Designing a minibinder against a MoaD/ThiS family protein

The target is a MoaD/ThiS family protein from a Planctomycetaceae bacterium.

Target sequence: MSITVEFFGLARKRAGVASIEIDAHTIGTAFDVLESLLPKWADACLDDGHLKRSFLANVNSRTFVNDRNQPLQDGDHLLILAADVGG

Starting binder sequence: EEEEEEEEEEEELEELLNREQKRQVREFYDFVERVLKKAKDSGLDSEVIQEIIQFAFEKLVKRQRRLERKYDELQ

Co-folded model of the target and the binder:
């Protein structure tokens, strides 16, 4: 099972790649895998396994991410954008 | 001194990119808020609302990719 993660802006700069394929079946697992593979990205974008408020995540341009338990399916496209949430 | 100027210029470009990307996302959120207010007043079907928001988000993503290309060209 494989999903594609695409990074934009600061998230892309910290990841060092525009996209990566990973094996994950939930958002939480995806973040955990990304933290292991891309620690500089995780330092910039995650806080205790959750996406920092200054970033936005969306699946397949349809579903915004707001819960680590949100399921992922084979071929899903996870988008991570820089955002100004609350500002 | 020349190395410090290059680092400062890179930091300025990153800040400009980040600010513009955040502005584009803010515009998207403002649009979503307007759509949701209109839908509440007009009784629009939830599927129609979802399609409108999805279309706007797809356009946002295309704009974000265009910014990434411009940033890459300046590097």
């Amino acid at each position: 099972m494989s999903i594609t993660v695409e990074f934009f802006g600061l998230a892309r700069k910290r990841a060092g790649v525009a996209s990566i394929e990973i094996d994950a079946h939930t958002i939480g697992t995806a973040f955990d895998v990304l933290e292991s593979l891309l620690p500089k990205w995780a330092d910039a974008c995650l806080d205790d396994g959750h996406l920092k408020r200054s970033f936005l995540a969306n699946v397949n341009s349809r579903t915004f991410v707001n819960d680590r338990n949100q399921p992922l399916q084979d071929g899903d496209h996870l988008l991570i954008l820089a955002a100004d949430v609350g500002g | 001194e020349e190395e410090e100027e290059e680092e400062e210029e890179e930091e300025e470009l990153e800040e400009l990119l980040n600010r513009e990307q955040k502005r584009q996302v803010r515009e998207f959120y403002d649009f979503v808020e307007r759509v949701l207010k209109k839908a509440k007043d007009s009784g629009l079907d939830s599927e129609v609302i979802q399609e409108i928001i999805q279309f706007a988000f797809e356009k946002l993503v295309k704009r974000q990719r265009r910014l990434e290309r411009k940033y890459d060209e300046l590097q």

Every structure and binding outcome described here is a computational prediction, not a measurement.

1. Think of E58K as a neutral replacement for predicted binding. In the binder's second helix, E58 only grazes target S61, whereas lysine settles against it. The closer contact and reversed charge bring no clear benefit, so the starting design remains the incumbent, the best design so far and the basis for the next mutant.

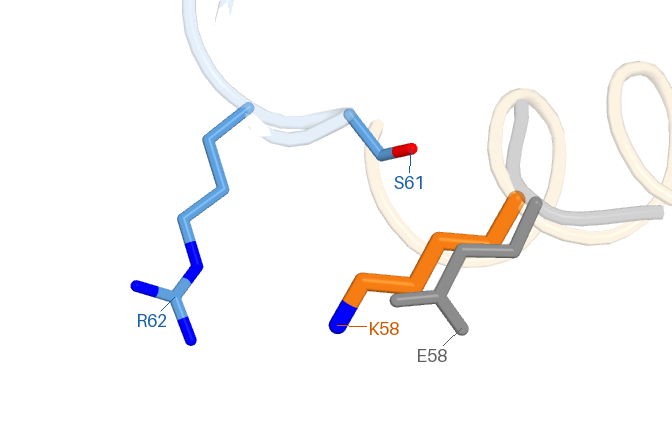
E58K beside target S61 and R62, with the old side chain gray, the new one orange and target residues blue. These views use one predicted model apiece and draw its polar contacts as dashes; some don't hold up in repeat predictions, and the text doesn't count them.

2. As long as F28H is included, the binder is expected to underperform the incumbent. F28, in the first helix, rests against target F64, and with histidine there the binder cannot be placed reliably. A smaller, more polar ring is probably a poorer partner for this hydrophobic surface. F28 stays.

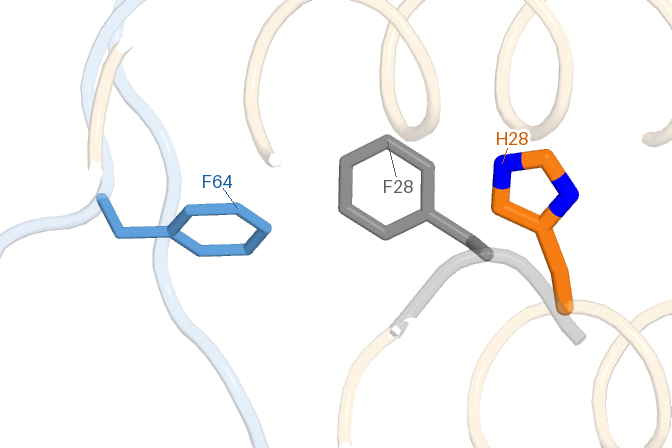
F28H beside target F64.

3. The E68N mutant is predicted to bind the target better. In the second helix, E68 forms a salt bridge with target R12 and a hydrogen bond to the backbone of target G9. Asparagine trades these for hydrogen bonds to the target F7 backbone and, through its own backbone, to R12, while still lying against target F8 and R12. Elsewhere, binder K22, V25 and Y71 gain contacts with target A82, L81 and R12, respectively. The shorter amide may let the helix sit more snugly along the target's strand. E68N is carried forward.

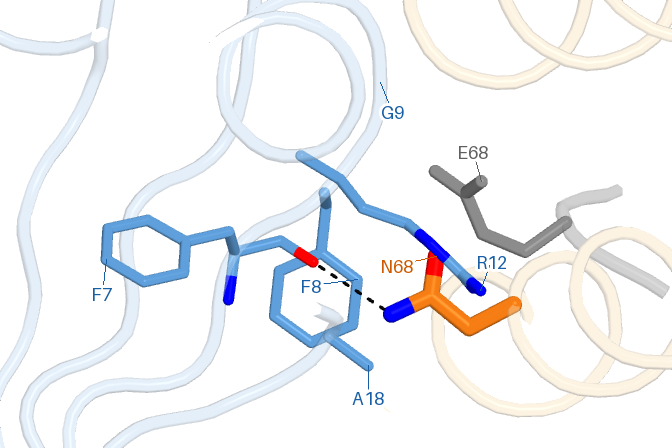
E68N among target F7, F8, G9 and R12.

4. What Q64L does to predicted binding, relative to the incumbent, is reduce it sharply. Both side chains reach from the second helix to target F8 and L81. With leucine, however, binder V25 and L60 lose target L81, although binder F57 gains target L79. The branched side chain may disturb its neighbors' fit, despite seeming well matched to a hydrophobic patch. Q64 stays.

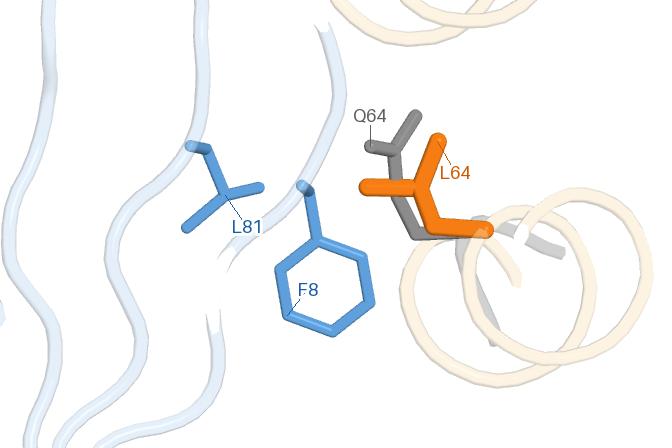
Q64L beside target F8 and L81.

5. Think of Y71W as a downgrade to predicted binding. Y71, near the end of the second helix, leans on target R12, while tryptophan only skims target G9 and R12. Binder F57 gains target L56, but binder K22 and R26 lose their packing against target A82 and D84, respectively. The larger ring seems to seat poorly in this design, and the incumbent stands.

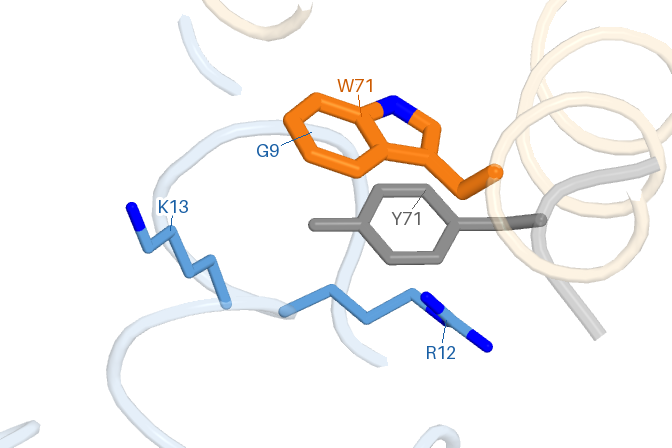
Y71W near target G9, R12 and K13.

6. With Q54D included, the binder is expected to fall far behind the incumbent. Q54, in the second helix, hydrogen-bonds to the backbone of target S61 and lies along target R62. The mutant has no dependable bound arrangement. Aspartate might seem attractive near an arginine, but it may be too short to reach it, leaving a charge poorly accommodated. Q54 stays.

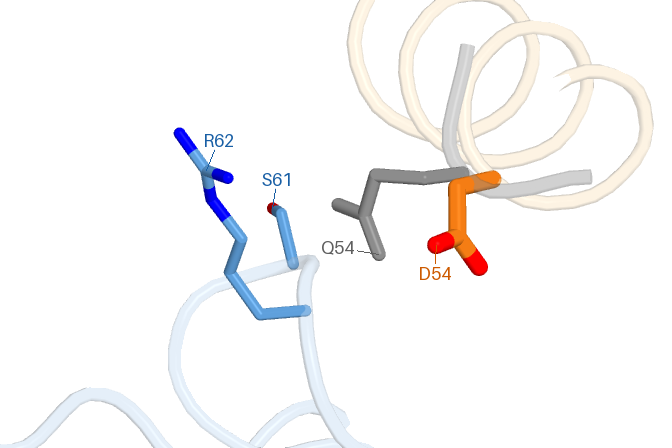
Q54D beside target S61 and R62.

7. The V25I mutant binds the target much worse in the prediction. Either residue at this first-helix position contacts target L81 and A83, but with isoleucine, binder K22 loses target A82 and binder Q64 loses target L81. The site appears so tight that an extra methyl group displaces other parts of the interface. V25 stays.

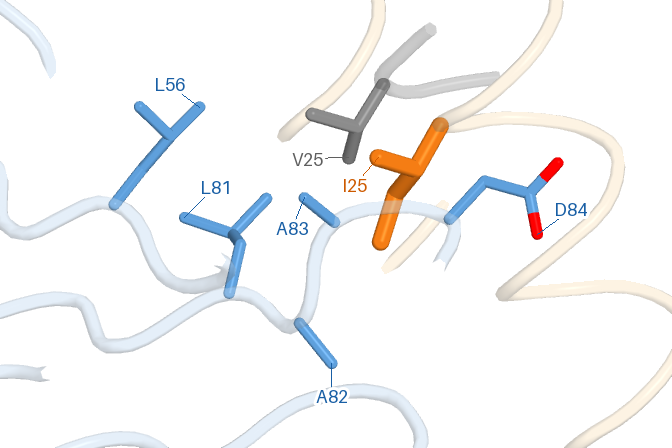
V25I among target L56, L81, A82, A83 and D84.

8. What R65A/D72N does to modelled binding is weaken it greatly. In the incumbent's second helix, R65 forms a salt bridge with target E6 and rests on target F8, while D72 pairs with target R12. With both charges removed, no trustworthy complex emerges. Losing the salt bridges is a plausible cause, but neither replacement can be blamed individually, and neither is kept.

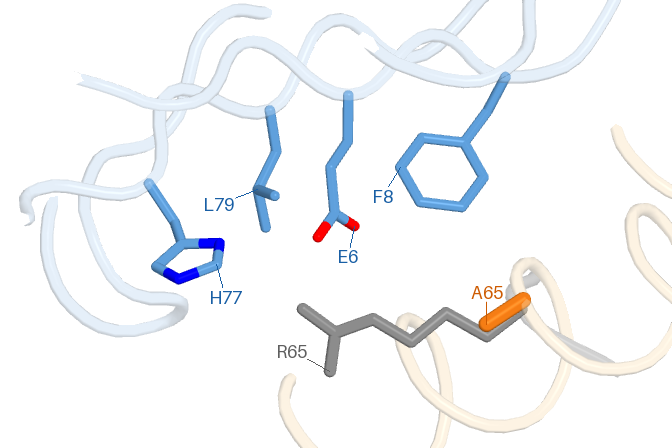
R65A near target E6, F8, H77 and L79.

9. Think of Q64F as a major downgrade to predicted binding. Glutamine fits against target F8 and L81, whereas phenylalanine leaves the binder's placement uncertain. Taken with Q64L, this suggests that the space suits a slender, flexible side chain better than a branched or aromatic one. Q64 again stays.

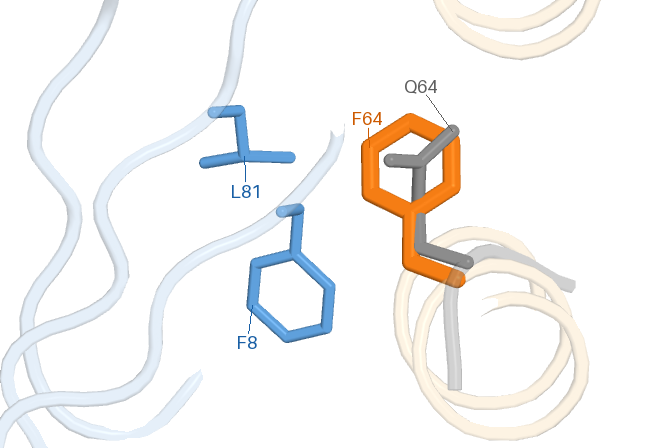
Q64F beside target F8 and L81.

10. As long as K22A is included, the binder is expected to outbind the incumbent. In the first helix, K22 contacts target A82, A83 and D84, and alanine keeps A83 and D84. Binder R19 now reaches target V85, while binder R26 shifts its packing from target D84 to A83 and hydrogen-bonds to that residue's backbone. Trimming the side chain probably lets this target loop settle against the helix. K22A joins E68N in the incumbent.

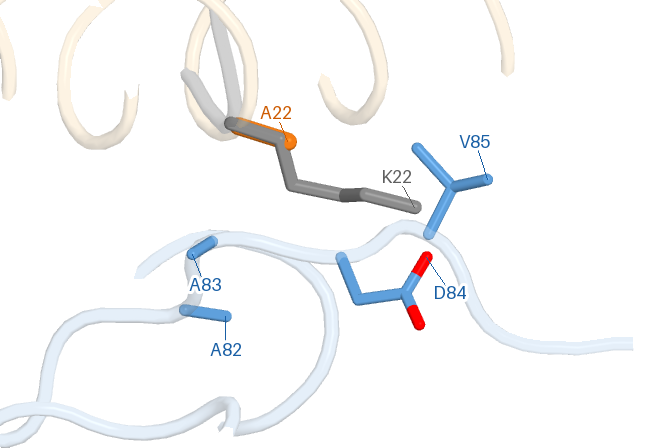
K22A beside target A82, A83, D84 and V85.

11. The F57K mutant is predicted to bind far worse. From the second helix, F57 spreads across target L56, N58, S61, F64 and L81, of which lysine retains only F64. Binder V61 gains target S61, but binder V25, F28 and Y29 all lose contacts. A charged chain seems unable to fill this largely hydrophobic center, with effects that reach the first helix. F57 stays.

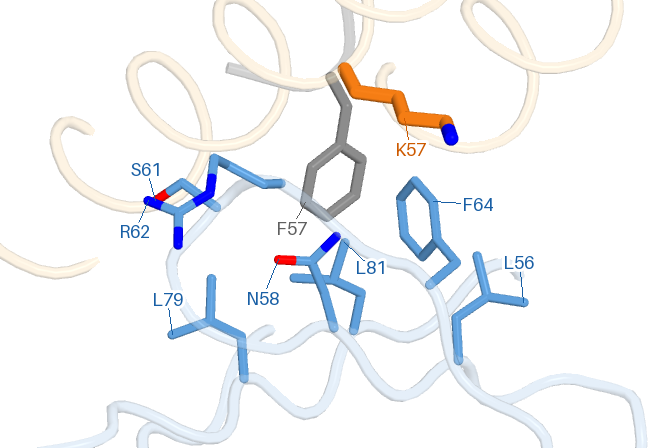
F57K among target L56, N58, S61, F64 and L81.

12. What E14D/Q64M does to predicted binding is essentially nothing. In the first helix, E14 hardly reaches target K13, whereas aspartate makes a salt bridge and a backbone hydrogen bond with target R12. Methionine preserves glutamine's contacts with target F8 and L81. Binder E15, L17 and N18 gain interactions, while binder Q21, F28 and F57 lose some. The result fits a preference for an unbranched chain at position 64, though the replacements could be offsetting each other. Neither is kept.

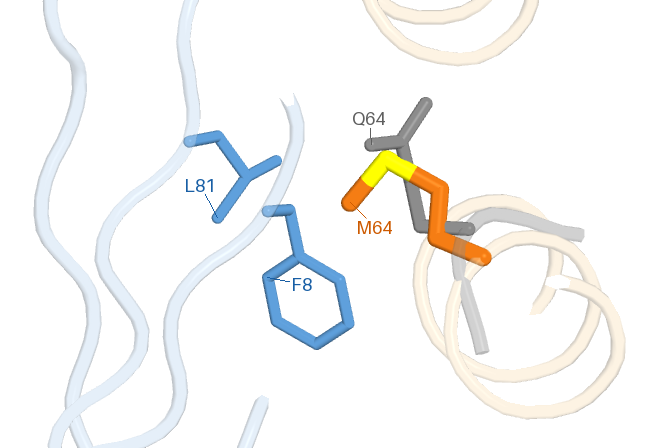
Q64M beside target F8 and L81.

13. Think of E14Q as neutral for modelled binding. The glutamate only brushes target K13, and glutamine finds no consistent partner. The charge at this peripheral position appears to contribute little here, and the incumbent is unchanged.

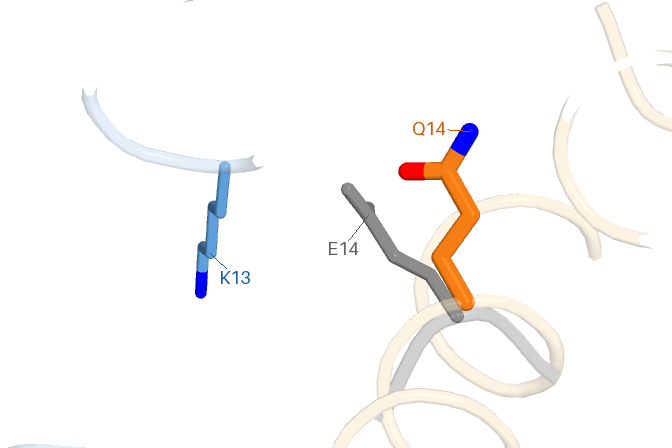
E14Q near target K13.

14. With Q54Y included, the binder is expected to track the incumbent closely. Tyrosine lies against target R62 as glutamine does, and binder E51 gains a salt bridge to the same arginine. Set beside Q54D, this suggests that the position accepts quite different neutral side chains if they are long enough to meet R62. Q54 is retained.

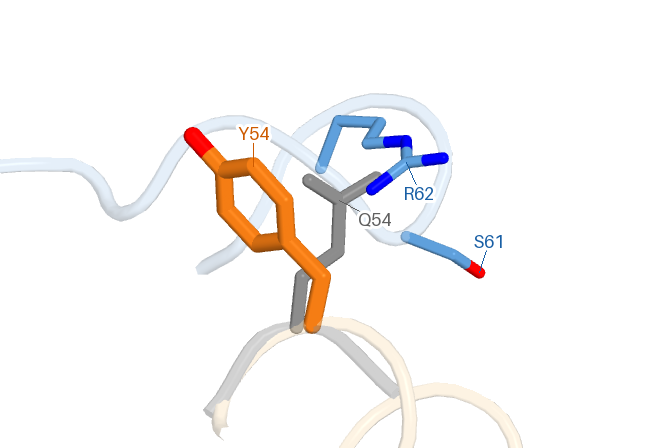
Q54Y beside target S61 and R62.

15. The Y29L mutant binds about the same in the prediction. Y29, in the first helix, covers target L56 and A83, which leucine touches only lightly. Meanwhile, binder F57 gains packing against target L79, and binder R65 against target E6. Those gains may compensate, or the ring may simply matter little. Y29 stays.

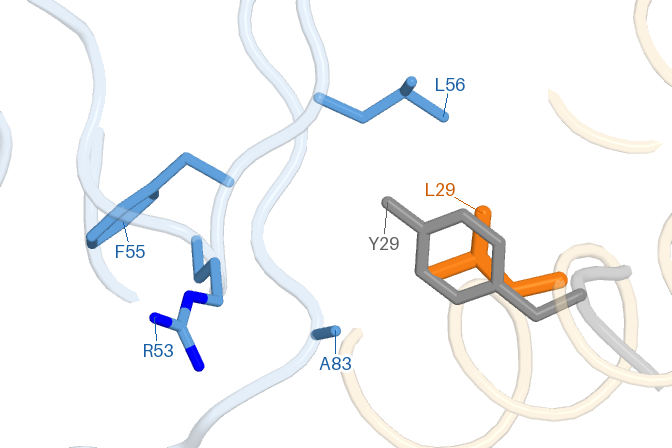
Y29L near target R53, F55, L56 and A83.

16. Relative to the incumbent, F57L does essentially nothing to computed binding. Leucine keeps target N58, S61 and F64, gives up target L56 and L81, and adds target R62. The contrast with lysine suggests that hydrophobic bulk matters more here than aromaticity. F57 remains in the incumbent.

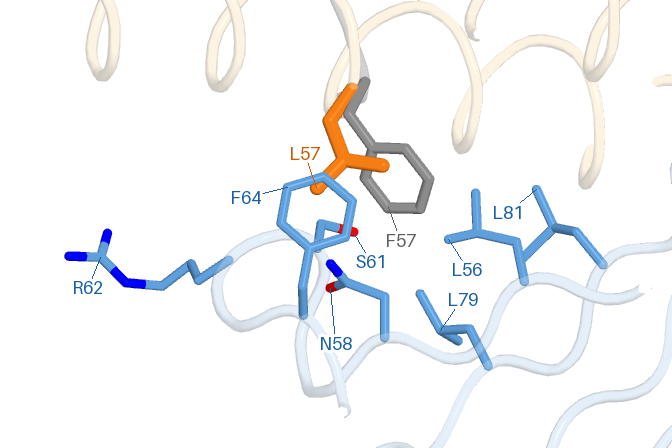
F57L among target L56, N58, S61, R62, F64 and L81.

17. Think of A22M as a downgrade to predicted binding. Methionine keeps target A83 and D84 and recovers the target A82 contact that lysine had. However, binder R19 loses target V85, and binder R26 loses its packing and hydrogen bond with target A83. A new salt bridge from binder E15 to target K13 does not make up the difference. Since methionine is uncharged, length is the likely drawback it shares with lysine. A22 stays.

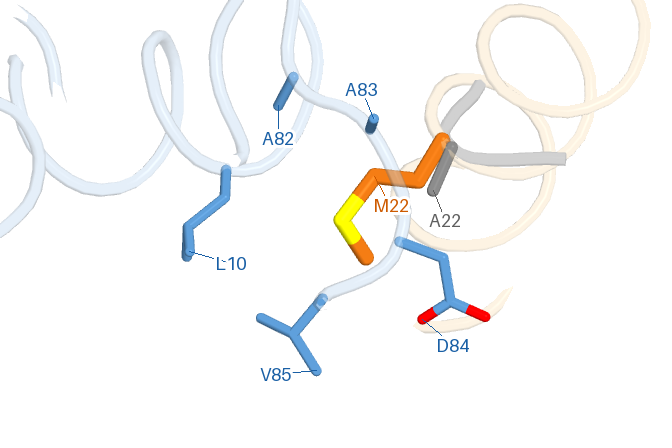
A22M beside target A82, A83, D84 and V85.

18. As long as L60V/R65I is included, the binder is expected to stay level with the incumbent. In the second helix, valine scarcely reaches target L81, where L60 sat firmly. Isoleucine keeps the contact R65 had with target F8 but loses the salt bridge to target E6. That bridge therefore looks dispensable, at least in this pairing, where F8 remains covered. Neither replacement is kept.

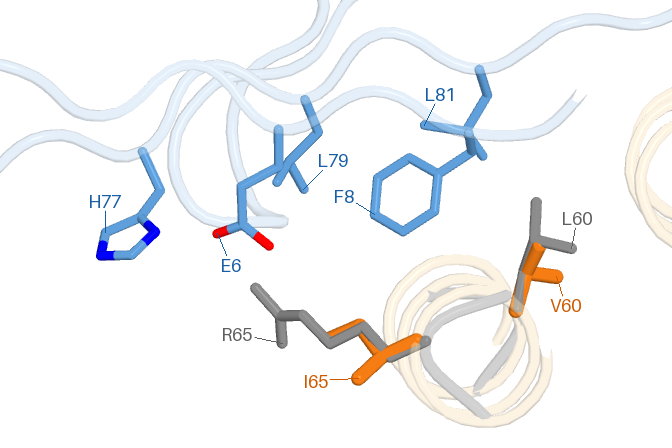
L60V/R65I near target E6, F8, L79 and L81.

19. The N18I/Y71W mutant is predicted to bind the target better. In the first helix, N18 contacts target G9, and isoleucine extends that contact to target K13 and V85. Tryptophan lies across target G9, R12 and K13, where tyrosine met only R12, and binder N68 packs more closely against that arginine. The new side chains may enclose this patch together. Y71W alone was unfavorable, but that was before K22A, and N18I is untested alone, so the credit cannot be divided. Both are carried forward.

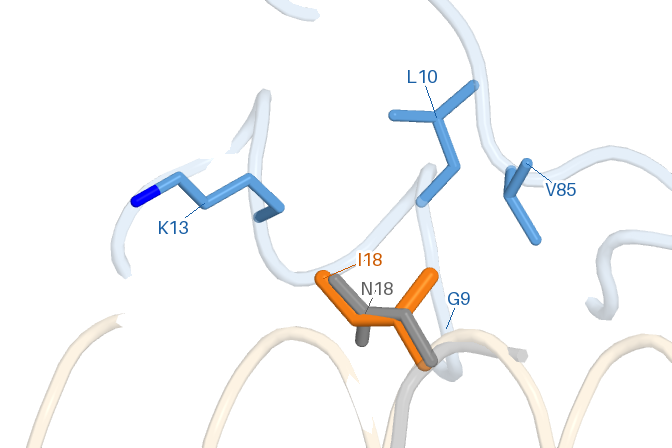
N18I among target G9, L10, K13 and V85.

The best design overall is N18I/K22A/E68N/Y71W. It is predicted to bind far better than the starting design, and its interface is modelled with confidence.

Final binder sequence: EEEEEEEEEEEELEELLIREQARQVREFYDFVERVLKKAKDSGLDSEVIQEIIQFAFEKLVKRQRRLNRKWDELQ

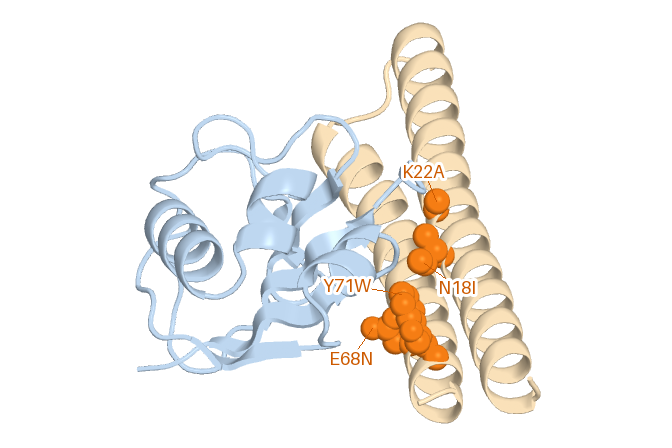
The final complex, with the target pale blue, the binder pale orange and side chains that differ from the start as orange spheres.

The predictions favor a binder with a closely fitted hydrophobic center over target L56, F64 and L81. That means valine at binder position 25, phenylalanine at 28, and phenylalanine or leucine at 57. Beside this center, they favor an unbranched side chain at binder position 64, glutamine or possibly methionine, against target F8 and L81. Position 54 does best with a neutral residue that reaches target R62, such as glutamine or tyrosine.

Around the edges, the predictions favor alanine at binder position 22 against the target's A83 to V85 loop, asparagine at 68 to hydrogen-bond with the target F7 backbone, and isoleucine at 18 together with tryptophan at 71 around target G9, R12 and K13. Binder positions 14, 29 and 58 tolerate the replacements tried, as do 60 and 65 in the L60V/R65I pair.

They disfavor long side chains at binder position 22, extra bulk at 25, histidine at 28, aspartate at 54, lysine at 57, leucine or phenylalanine at 64, and the combined R65A/D72N change. On this target, added hydrophobic bulk is expected to help only where it fits without pulling neighboring contacts apart.